# Reading an antibody interface on an Arthrobacter cold shock protein

The surface this antibody Fv covers is a patch of strands and neighbouring loops on a CspA family cold shock protein from Arthrobacter. Methionine, phenylalanine, isoleucine and alanine give it a greasy character, interrupted by charged side chains.

The target sequence: MNSARAKAMVCFWKAEEGWGELILPDGKKCFAHFSVIEQSGGYRSLKAGDLVDVEWTAASQDEYAFVAVSIQPL

The starting heavy and light variable domains: VH: EVTLKESGPALVKPTQTLTLTCTFSGFSLSTDGVAVGWIRQPPGKALEWLANISFDDDKYYNPSLKNRLTISKDTSKNQVVLTMTNMDPVDTATYYCARILIDKGLVWGQGTMVTVSS VL: DIQMTQSPSSLSASVGDRVTITCLASEDVIRLLAWYQQKPGKAPKLLIYAADKLASGVPSRFSGSGSGTDYTLTISSLQPEDFATYYCQQYNFSSSTFGGGTKVEIK

Predicted starting complex, target first:
């Protein structure tokens, strides 16, 4: 499994469904699920405009070709 | 086709409040990942960002002006409104609104000139 | 708040010259960086978005590069219609700040 890390920005977040879209530095769109958000305690969620460190990989999720495997909020 | 048009007064007296409306077509601010922003440019000077409002109704302001600015939207009318209080002659500028997509950049309105004088 | 420092503030060049304009961000803008051309009395025209992507209808002599905090606009062979003022902008939702501009004049 090949993965990469980059800083990314949250494009949108669907809080009721627990997922959203990240924009990687090269413009690629990346699927993000709340379960890969790494934080100690509390509700795991993001907000449009947030900056994050993301580990992502090429994988298929719905219409996305890139999927986050780990997210560190900044 | 995406278009944006700024409307409001061409002349404002010092201390008055400016209200500008951005009316747009070709997109909806209820669409995920979209924002609308305001930018101004005094004659002969650089572009200055004022405020953004996102599809999620999050609002962001230029810190040097945040006490004077209020941005809001009416998604059903395809409108965004900027209010700027306590206008001064130094605020004379062309005011632009723009659609923001992170993966495509900005699409600009034509701009509207606002003059602040007695 | 993210500050954008653009240099030079002006330059003189001849038709056919290679022109390079730089933009420094006060923090990592993750390639959410655009370049605009503006002529007097006109709204800015988008040239480059996402640091290096050419906007529709923009001639291929324009290119962008950079990452992190350091970004560059290059005009490979300056044309008469390229005499204008150029601006960089970081354009995330929470902040959309501009550089101070670079005026490109005929030598």
């Amino acid at each position: 499994m090949n993965s990469a890390r980059a800083k990314a920005m949250v494009c949108f977040w669907k809080a009721e469904e627990g997922w959203g879209e990240l924009i990687l530095p090269d413009g690629k769109k990346c699927f993000a699920h709340f379960s890969v958000i790494e934080q100690s305690g509390g509700y795991r969620s993001l907000k449009a405009g947030d900056l994050v460190d993301v580990e992502w990989t090429a994988a298929s999720q719905d219409e996305y070709a890139f999927v986050a495997v780990s997210i560190q909020p900044l | 086709e995406v278009t944006l048009k700024e409307s409001g007064p061409a002349l404002v007296k010092p201390t008055q409040t400016l209200t500008l409306t951005c009316t747009f077509s070709g997109f909806s601010l209820s669409t995920d990942g979209v924002a609308v922003g305001w930018i101004r440019q005094p004659p002969g000077k650089a572009l200055e960002w004022l405020a953004n409002i996102s599809f999620d109704d999050d609002k962001y302001y230029n810190p040097s002006l945040k006490n004077r600015l209020t941005i809001s939207k009416d998604t059903s009318k395809n409108q965004v409104v900027l209010t700027m209080t306590n206008m001064d002659p130094v605020d004379t500028a062309t005011y632009y609104c723009a659609r923001i997509l992170i993966d495509k950049g900005l699409v600009w309105g034509q701009g509207t000139m606002v003059t602040v004088s007695s | 708040d993210i500050q954008m420092t653009q240099s030079p503030s002006s330059l003189s060049a001849s038709v056919g010259d290679r022109v390079t304009i730089t933009c420094l961000a006060s923090e990592d803008v993750i390639r959410l960086l655009a370049w605009y051309q503006q002529k007097p009395g006109k709204a800015p025209k988008l040239l480059i978005y996402a640091a290096d992507k050419l906007a529709s209808g923009v001639p291929s002599r324009f290119s962008g590069s950079g990452s992190g905090t350091d970004y560059t606009l290059t005009i490979s062979s300056l044309q008469p219609e390229d005499f204008a003022t150029y601006y960089c902008q970081q354009y995330n939702f929470s902040s959309s700040t501009f550089g101070g501009g670079t005026k490109v004049e005929i030598k």

Every structure and outcome here is computed, and nothing has been measured at the bench. Numbering runs sequentially along each chain, with antibody residues marked heavy or light.

At the start, light Ile30, Leu32 and Asn92 gather with heavy Ile102 around target Met9. Heavy Phe55 and light Phe93 share target Ala48, while antibody aspartates pair with target Lys7, Lys14, Lys29 and Lys47. Each candidate is made from, and compared with, the reference: the best design so far.

## 1. What does heavy Gly33→Thr + Phe55→Arg do?

The candidate ranks worse. In the reference, heavy Phe55 lies against target Phe12 and Ala48, and heavy Gly33 grazes target Cys11 and Phe12. A charge may suit this nonpolar spot poorly, or threonine may crowd it, but the candidate cannot be placed reliably and the two effects cannot be separated.

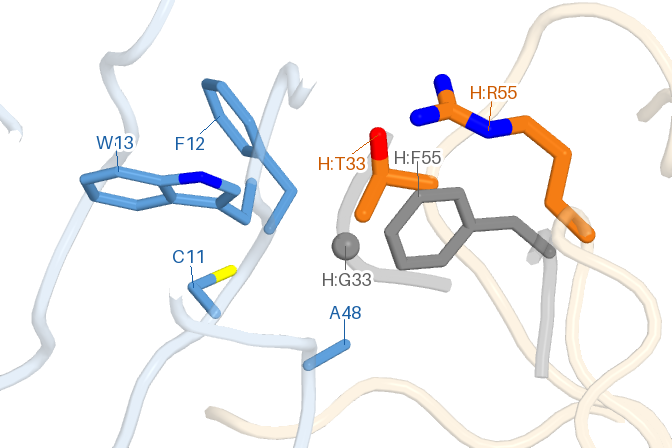
Heavy Gly33→Thr + Phe55→Arg near target Cys11, Phe12 and Ala48, with old side chains gray, new ones orange and target residues blue. Here and below, any dashes link polar atoms that lie close in one sampled model; some don't hold up in repeat predictions, and the text doesn't count them.

## 2. How does light Asn92→Tyr fare?

It is predicted to bind more weakly. Light Asn92 rests against target Met9, and with tyrosine there the complex has no dependable arrangement. Aromatic rings often pair well with methionine, but this one may be too large for the space.

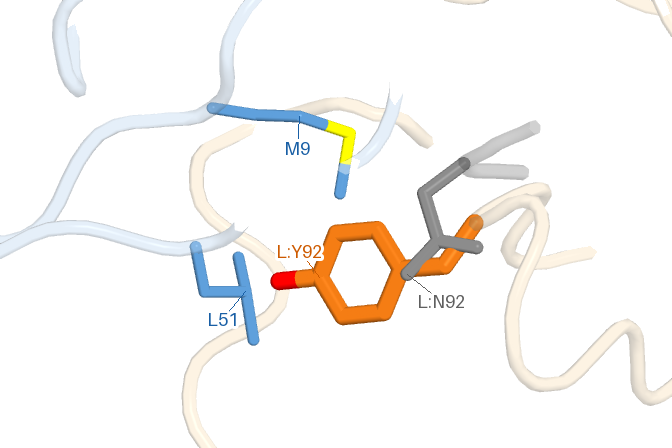
Light Asn92→Tyr beside target Met9 and Leu51.

## 3. What happens with heavy Asp103→Ser?

The ranking is about the same, so the reference stays. Heavy Asp103 forms a salt bridge with target Lys29, whereas serine only brushes target Ile23. Heavy Asp58 also loses its packing against target Lys47. The Lys29 bridge seems to add little, as is common when water competes for both charges.

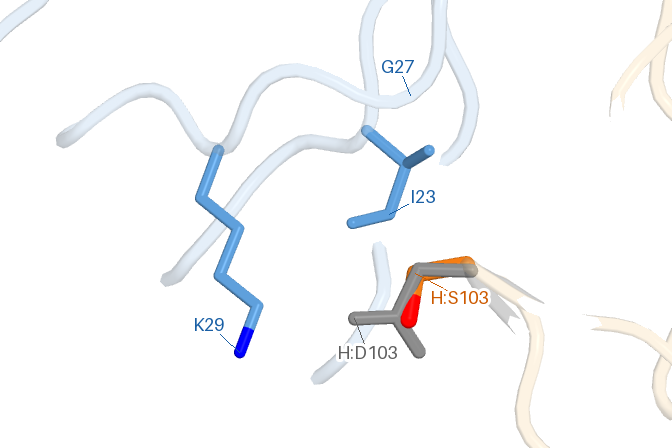
Heavy Asp103→Ser with target Ile23, Gly27 and Lys29.

## 4. Where does light Ser94→Lys rank?

It ranks far better and becomes the reference. Serine has no lasting contact with the target, but lysine stretches along target Gly49 to form a salt bridge with target Asp50. Next door, light Phe93 gains contact with target Cys11. Length and positive charge probably work together, reaching an acid that serine cannot and helping to seat the neighbouring ring.

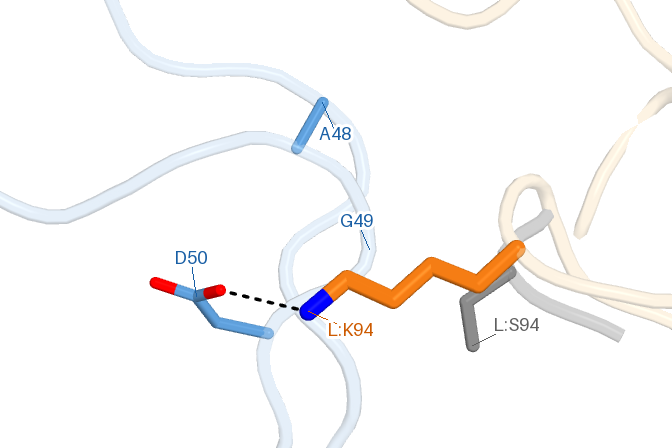
Light Ser94→Lys alongside target Ala48, Gly49 and Asp50.

## 5. What comes of heavy Asp58→Pro + Asp103→Trp?

Predicted binding is far weaker, and the docking is uncertain. In the reference, heavy Asp58 pairs with target Lys47, while heavy Asp103 pairs with target Lys29 and leans on target Ile23. Since serine is tolerated at heavy 103, losing that charge alone is an unlikely cause. Tryptophan's bulk or proline's constraint on the backbone could be responsible.

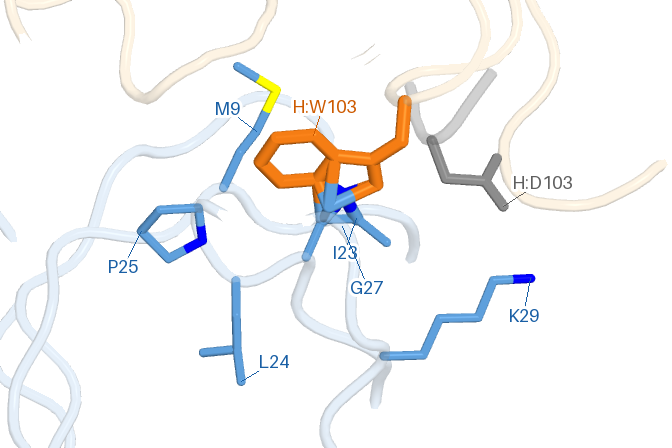
Heavy Asp103→Trp among target Met9, Ile23, Pro25 and Lys29.

## 6. How does heavy Asp32→Trp + Tyr60→Glu compare?

This pair ranks far worse. Heavy Asp32 normally sits against target Phe12 and bridges to target Lys14, while heavy Tyr60 skims target Lys47 and Ala48. The substitutions remove an acid from one site and add one at the other. Without a trustworthy structure, this candidate alone cannot show which matters.

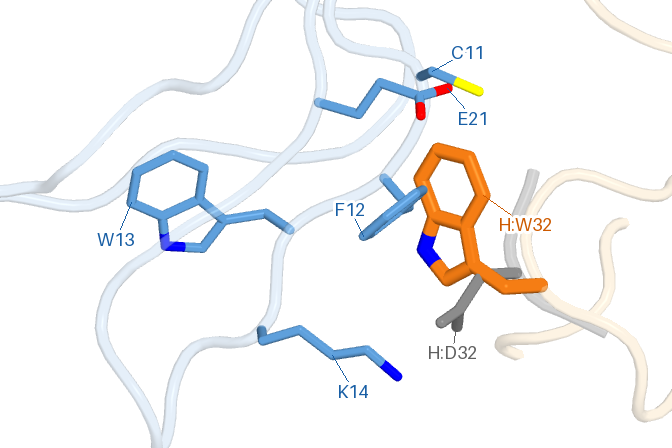
Heavy Asp32→Trp laid onto the reference pose, near target Phe12, Trp13, Lys14 and Glu21.

## 7. What does heavy Asp32→Trp do alone?

It is predicted to bind far more weakly. Tryptophan spreads over target Phe12, Trp13 and Lys14, but the salt bridge is gone, and light Phe93 loses target Cys11. The broader contact apparently cannot replace a small acid facing a lysine. This substitution could account for the previous result without any help from heavy Glu60.

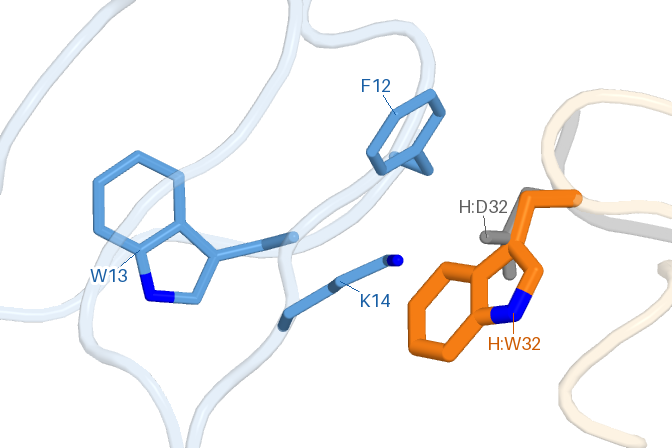
Heavy Asp32→Trp with target Phe12, Trp13 and Lys14.

## 8. What is the effect of light Phe93→Lys?

The result is a far worse ranking. The ring of light Phe93 nestles against target Cys11 and Ala48, both small and uncharged. Lysine probably brings a charge where nothing can balance it, although the candidate's placement is too uncertain to confirm that.

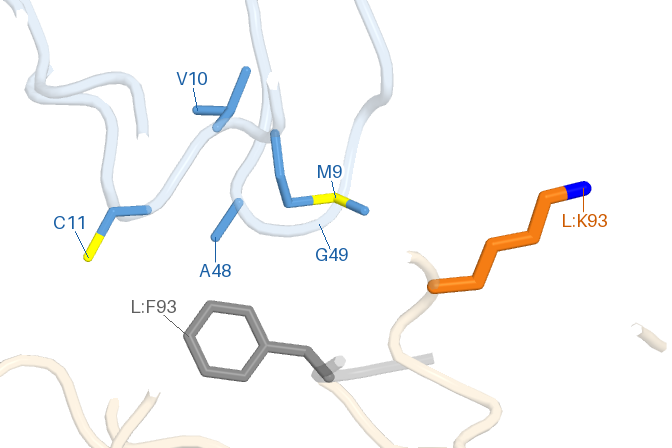
Light Phe93→Lys overlaid on the reference pose, with target Cys11, Ala48 and Gly49.

## 9. What about light Asp28→Gly + Arg31→Asp?

Together they are expected to make binding far weaker. Glycine gives up the salt bridge from light Asp28 to target Lys7, while aspartate at light 31 keeps arginine's contact with target Pro25. The lost bridge, a more flexible loop, or repulsion from nearby target Asp26 could each contribute.

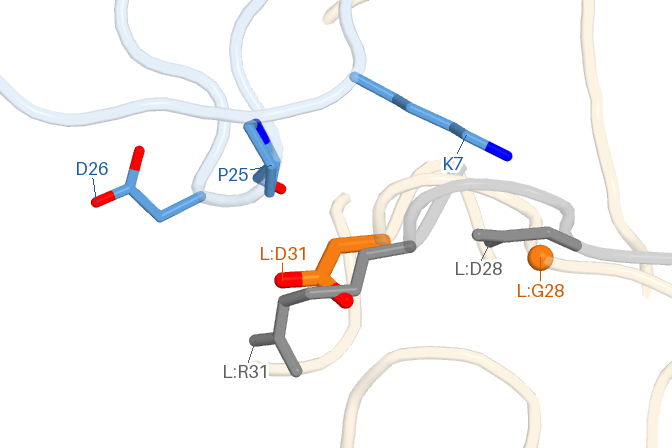
Light Asp28→Gly + Arg31→Asp near target Lys7, Pro25 and Asp26.

## 10. Where does heavy Val34→Ile + Ile102→Val land?

It ranks worse than the reference. Heavy Ile102 spans target Met9 and Ile23, and the shorter valine keeps only Met9. Neither side chain at heavy 34 holds a contact with the target. The cost could come from reduced packing or from an indirect effect of the larger heavy Ile34 on loop shape.

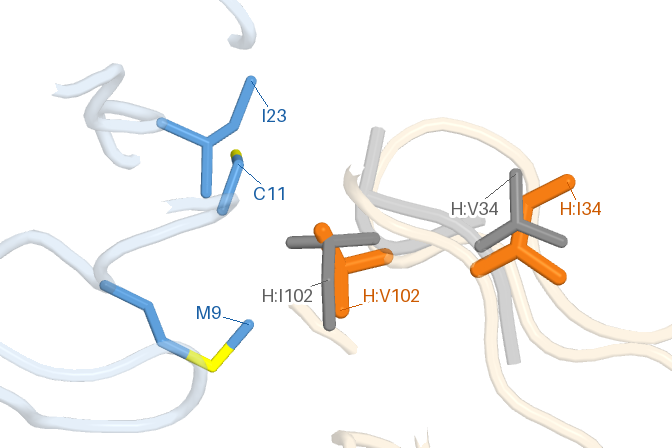
Heavy Val34→Ile + Ile102→Val with target Met9, Cys11 and Ile23.

## 11. What does light Tyr91→Leu change?

The candidate is predicted to bind more tightly, so light Leu91 joins light Lys94 in the reference. Tyrosine makes no consistent target contact, and leucine only just reaches target Met9. So faint a contact does not explain the gain, which may arise within the antibody's own loops.

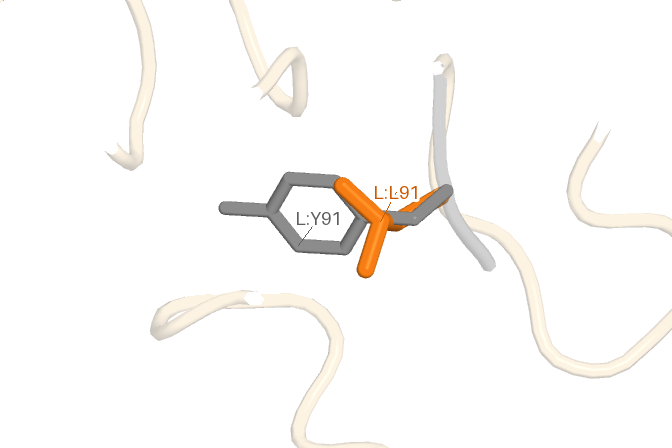
Light Tyr91→Leu, with no target residue close enough to be drawn.

## 12. How does light Arg31→Leu turn out?

Leucine ranks worse. Both side chains lie against target Pro25, but in the current reference arginine also donates a hydrogen bond to that residue's backbone. A leucine side chain cannot, which suggests that this position benefits from a polar group as well as packing.

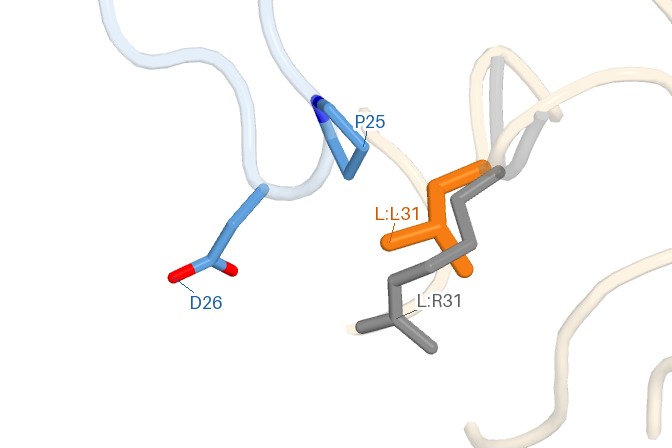
Light Arg31→Leu beside target Pro25 and Asp26.

## 13. What follows from heavy Phe55→Ser?

The antibody is modelled to bind more weakly. Phenylalanine covers target Phe12 and Ala48, whereas serine finds no stable partner. A large nonpolar ring appears to suit this spot, a reading that also fits the first candidate, which carries arginine here.

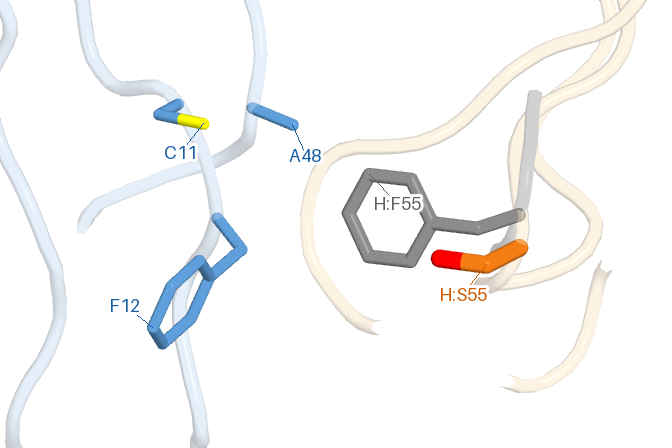
Heavy Phe55→Ser near target Cys11, Phe12 and Ala48.

## 14. How does light Phe93→Arg fare?

It ranks far worse. The reference ring now touches target Cys11, Ala48 and Gly49. Arginine keeps Ala48 and Gly49 and hydrogen bonds to the Cys11 backbone, but the wider interface shifts. Heavy Phe55 leaves target Ala48, and heavy Asp58 and Asp103 lose their salt bridges.

New contacts do not compensate: heavy Ile102 meets target Cys11, heavy Asp103 meets target Gly27, and light Leu32 meets target Ile23. As with lysine, a flexible, charged side chain seems a poor replacement for the ring.

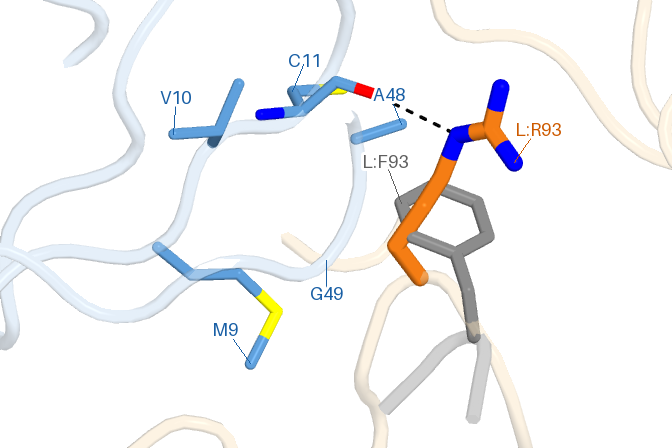
Light Phe93→Arg among target Met9, Cys11, Ala48 and Gly49.

## 15. What happens with heavy Ser54→Leu + Ile102→Val?

This candidate ranks better, and both substitutions enter the reference. Heavy Leu54 lightly touches target Ala48, where serine has no regular contact. Heavy Val102 again keeps target Met9 and loses target Ile23, and light Ile30 loses a contact with target Leu51.

Because the same valine appears in the worse-ranked candidate 10, leucine is a tempting explanation, perhaps through support of neighbouring heavy Phe55. Neither substitution is tested alone, however, so the credit stays with the pair.

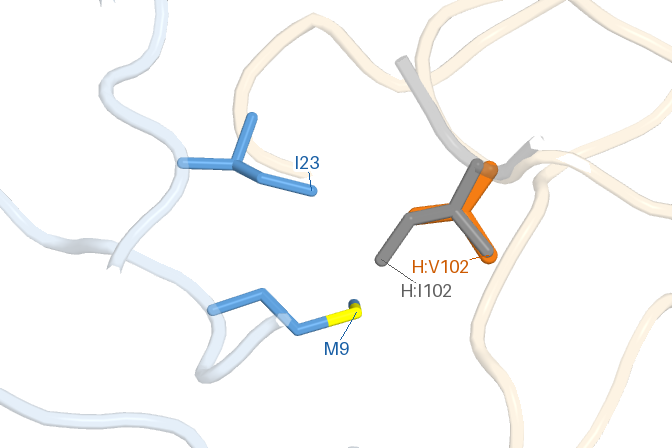
Heavy Ile102→Val with target Met9 and Ile23.

## 16. What does heavy Asp32→Met + light Phe93→Ser do?

Binding is predicted to be far weaker, with no reliable geometry for the complex. Methionine cannot reproduce the salt bridge to target Lys14, and serine is probably too small to cover target Cys11, Ala48 and Gly49 as the ring does. Both positions are sensitive to single substitutions, so both may contribute.

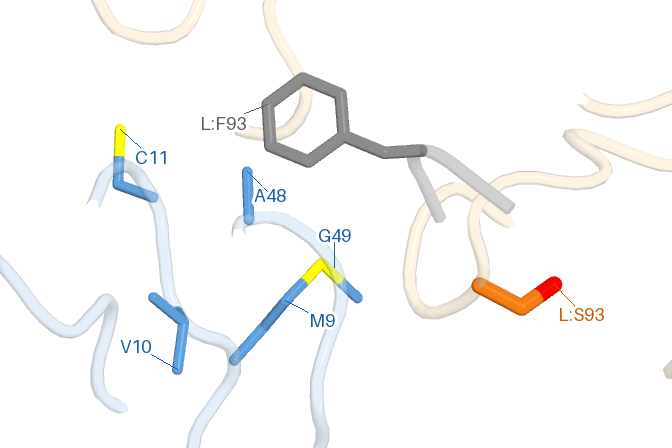
Light Phe93→Ser superimposed on the reference pose, with target Cys11, Ala48 and Gly49.

## 17. Where does heavy Asp58→Asn rank?

It comes out roughly level and is not carried forward. Asparagine has a similar shape but no charge, and the salt bridge to target Lys47 disappears with nothing in its place. Heavy Val102 also slips off target Met9. Like the pairing with target Lys29, this bridge looks dispensable on its own.

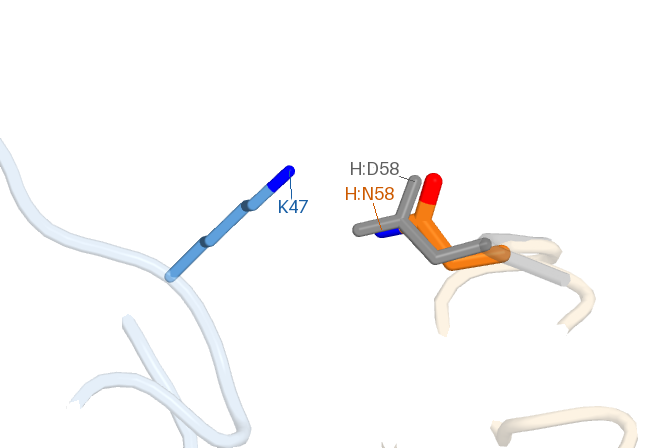
Heavy Asp58→Asn beside target Lys47.

## 18. What comes of light Ile30→Glu + Lys94→Ser?

The pair ranks far worse and yields no convincing placement. Returning light 94 to serine removes the side chain that reaches target Gly49 and Asp50, which candidate 4 suggests is costly. Light Ile30 lies across target Lys7, Ala8 and Met9, where glutamate may pack less well, but its share of the loss is unknown.

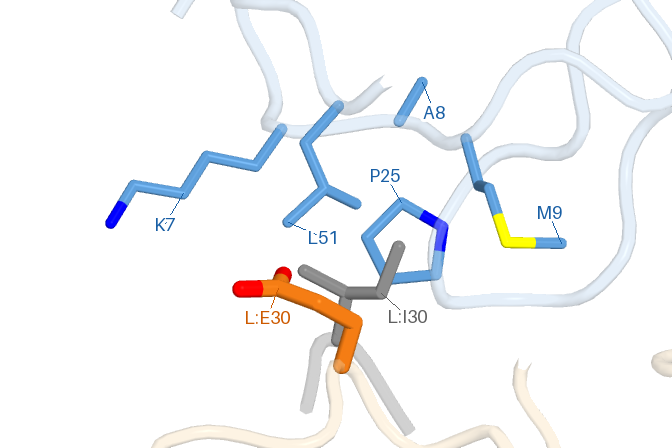
Light Ile30→Glu near target Lys7, Ala8, Met9 and Leu51.

## What does this target want from a binder?

The best design is candidate 15, carrying heavy Ser54→Leu + Ile102→Val and light Tyr91→Leu + Ser94→Lys. It ranks far better than the start, and its interface is predicted with confidence.

Its sequence: VH: EVTLKESGPALVKPTQTLTLTCTFSGFSLSTDGVAVGWIRQPPGKALEWLANILFDDDKYYNPSLKNRLTISKDTSKNQVVLTMTNMDPVDTATYYCARILVDKGLVWGQGTMVTVSS VL: DIQMTQSPSSLSASVGDRVTITCLASEDVIRLLAWYQQKPGKAPKLLIYAADKLASGVPSRFSGSGSGTDYTLTISSLQPEDFATYYCQQLNFKSSTFGGGTKVEIK

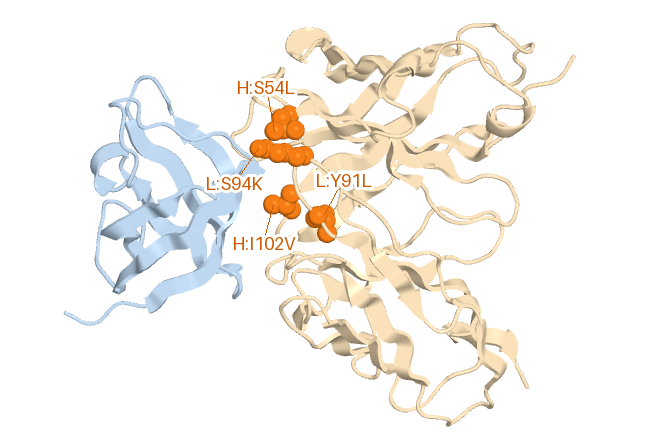
The whole final complex, with the target pale blue, the antibody pale orange and side chains that differ from the start as orange spheres.

The predictions favor a largely nonpolar centre, with an aromatic ring at light 93 over target Cys11, Ala48 and Gly49, and another at heavy 55 against target Phe12 and Ala48. Light Ile30, Leu32 and Asn92 and heavy Val102 surround target Met9. Leucine is favored at light 91 and, in combination with heavy Val102, at heavy 54, though both leucines make little direct contact.

Around that centre, the preferred polar residues are a lysine at light 94 for target Asp50, an aspartate at heavy 32 for target Lys14, and an arginine at light 31 for the backbone of target Pro25. Light Asp28, facing target Lys7, may also be worth keeping, although it is never changed alone. The bridges from heavy 58 and 103 can each be given up at little predicted cost.

The rankings argue against a positive charge at light 93, a small polar residue at heavy 55, and bulky aromatics at heavy 32 or light 92. On this surface, matching the local chemistry appears to matter more than touching more of the target.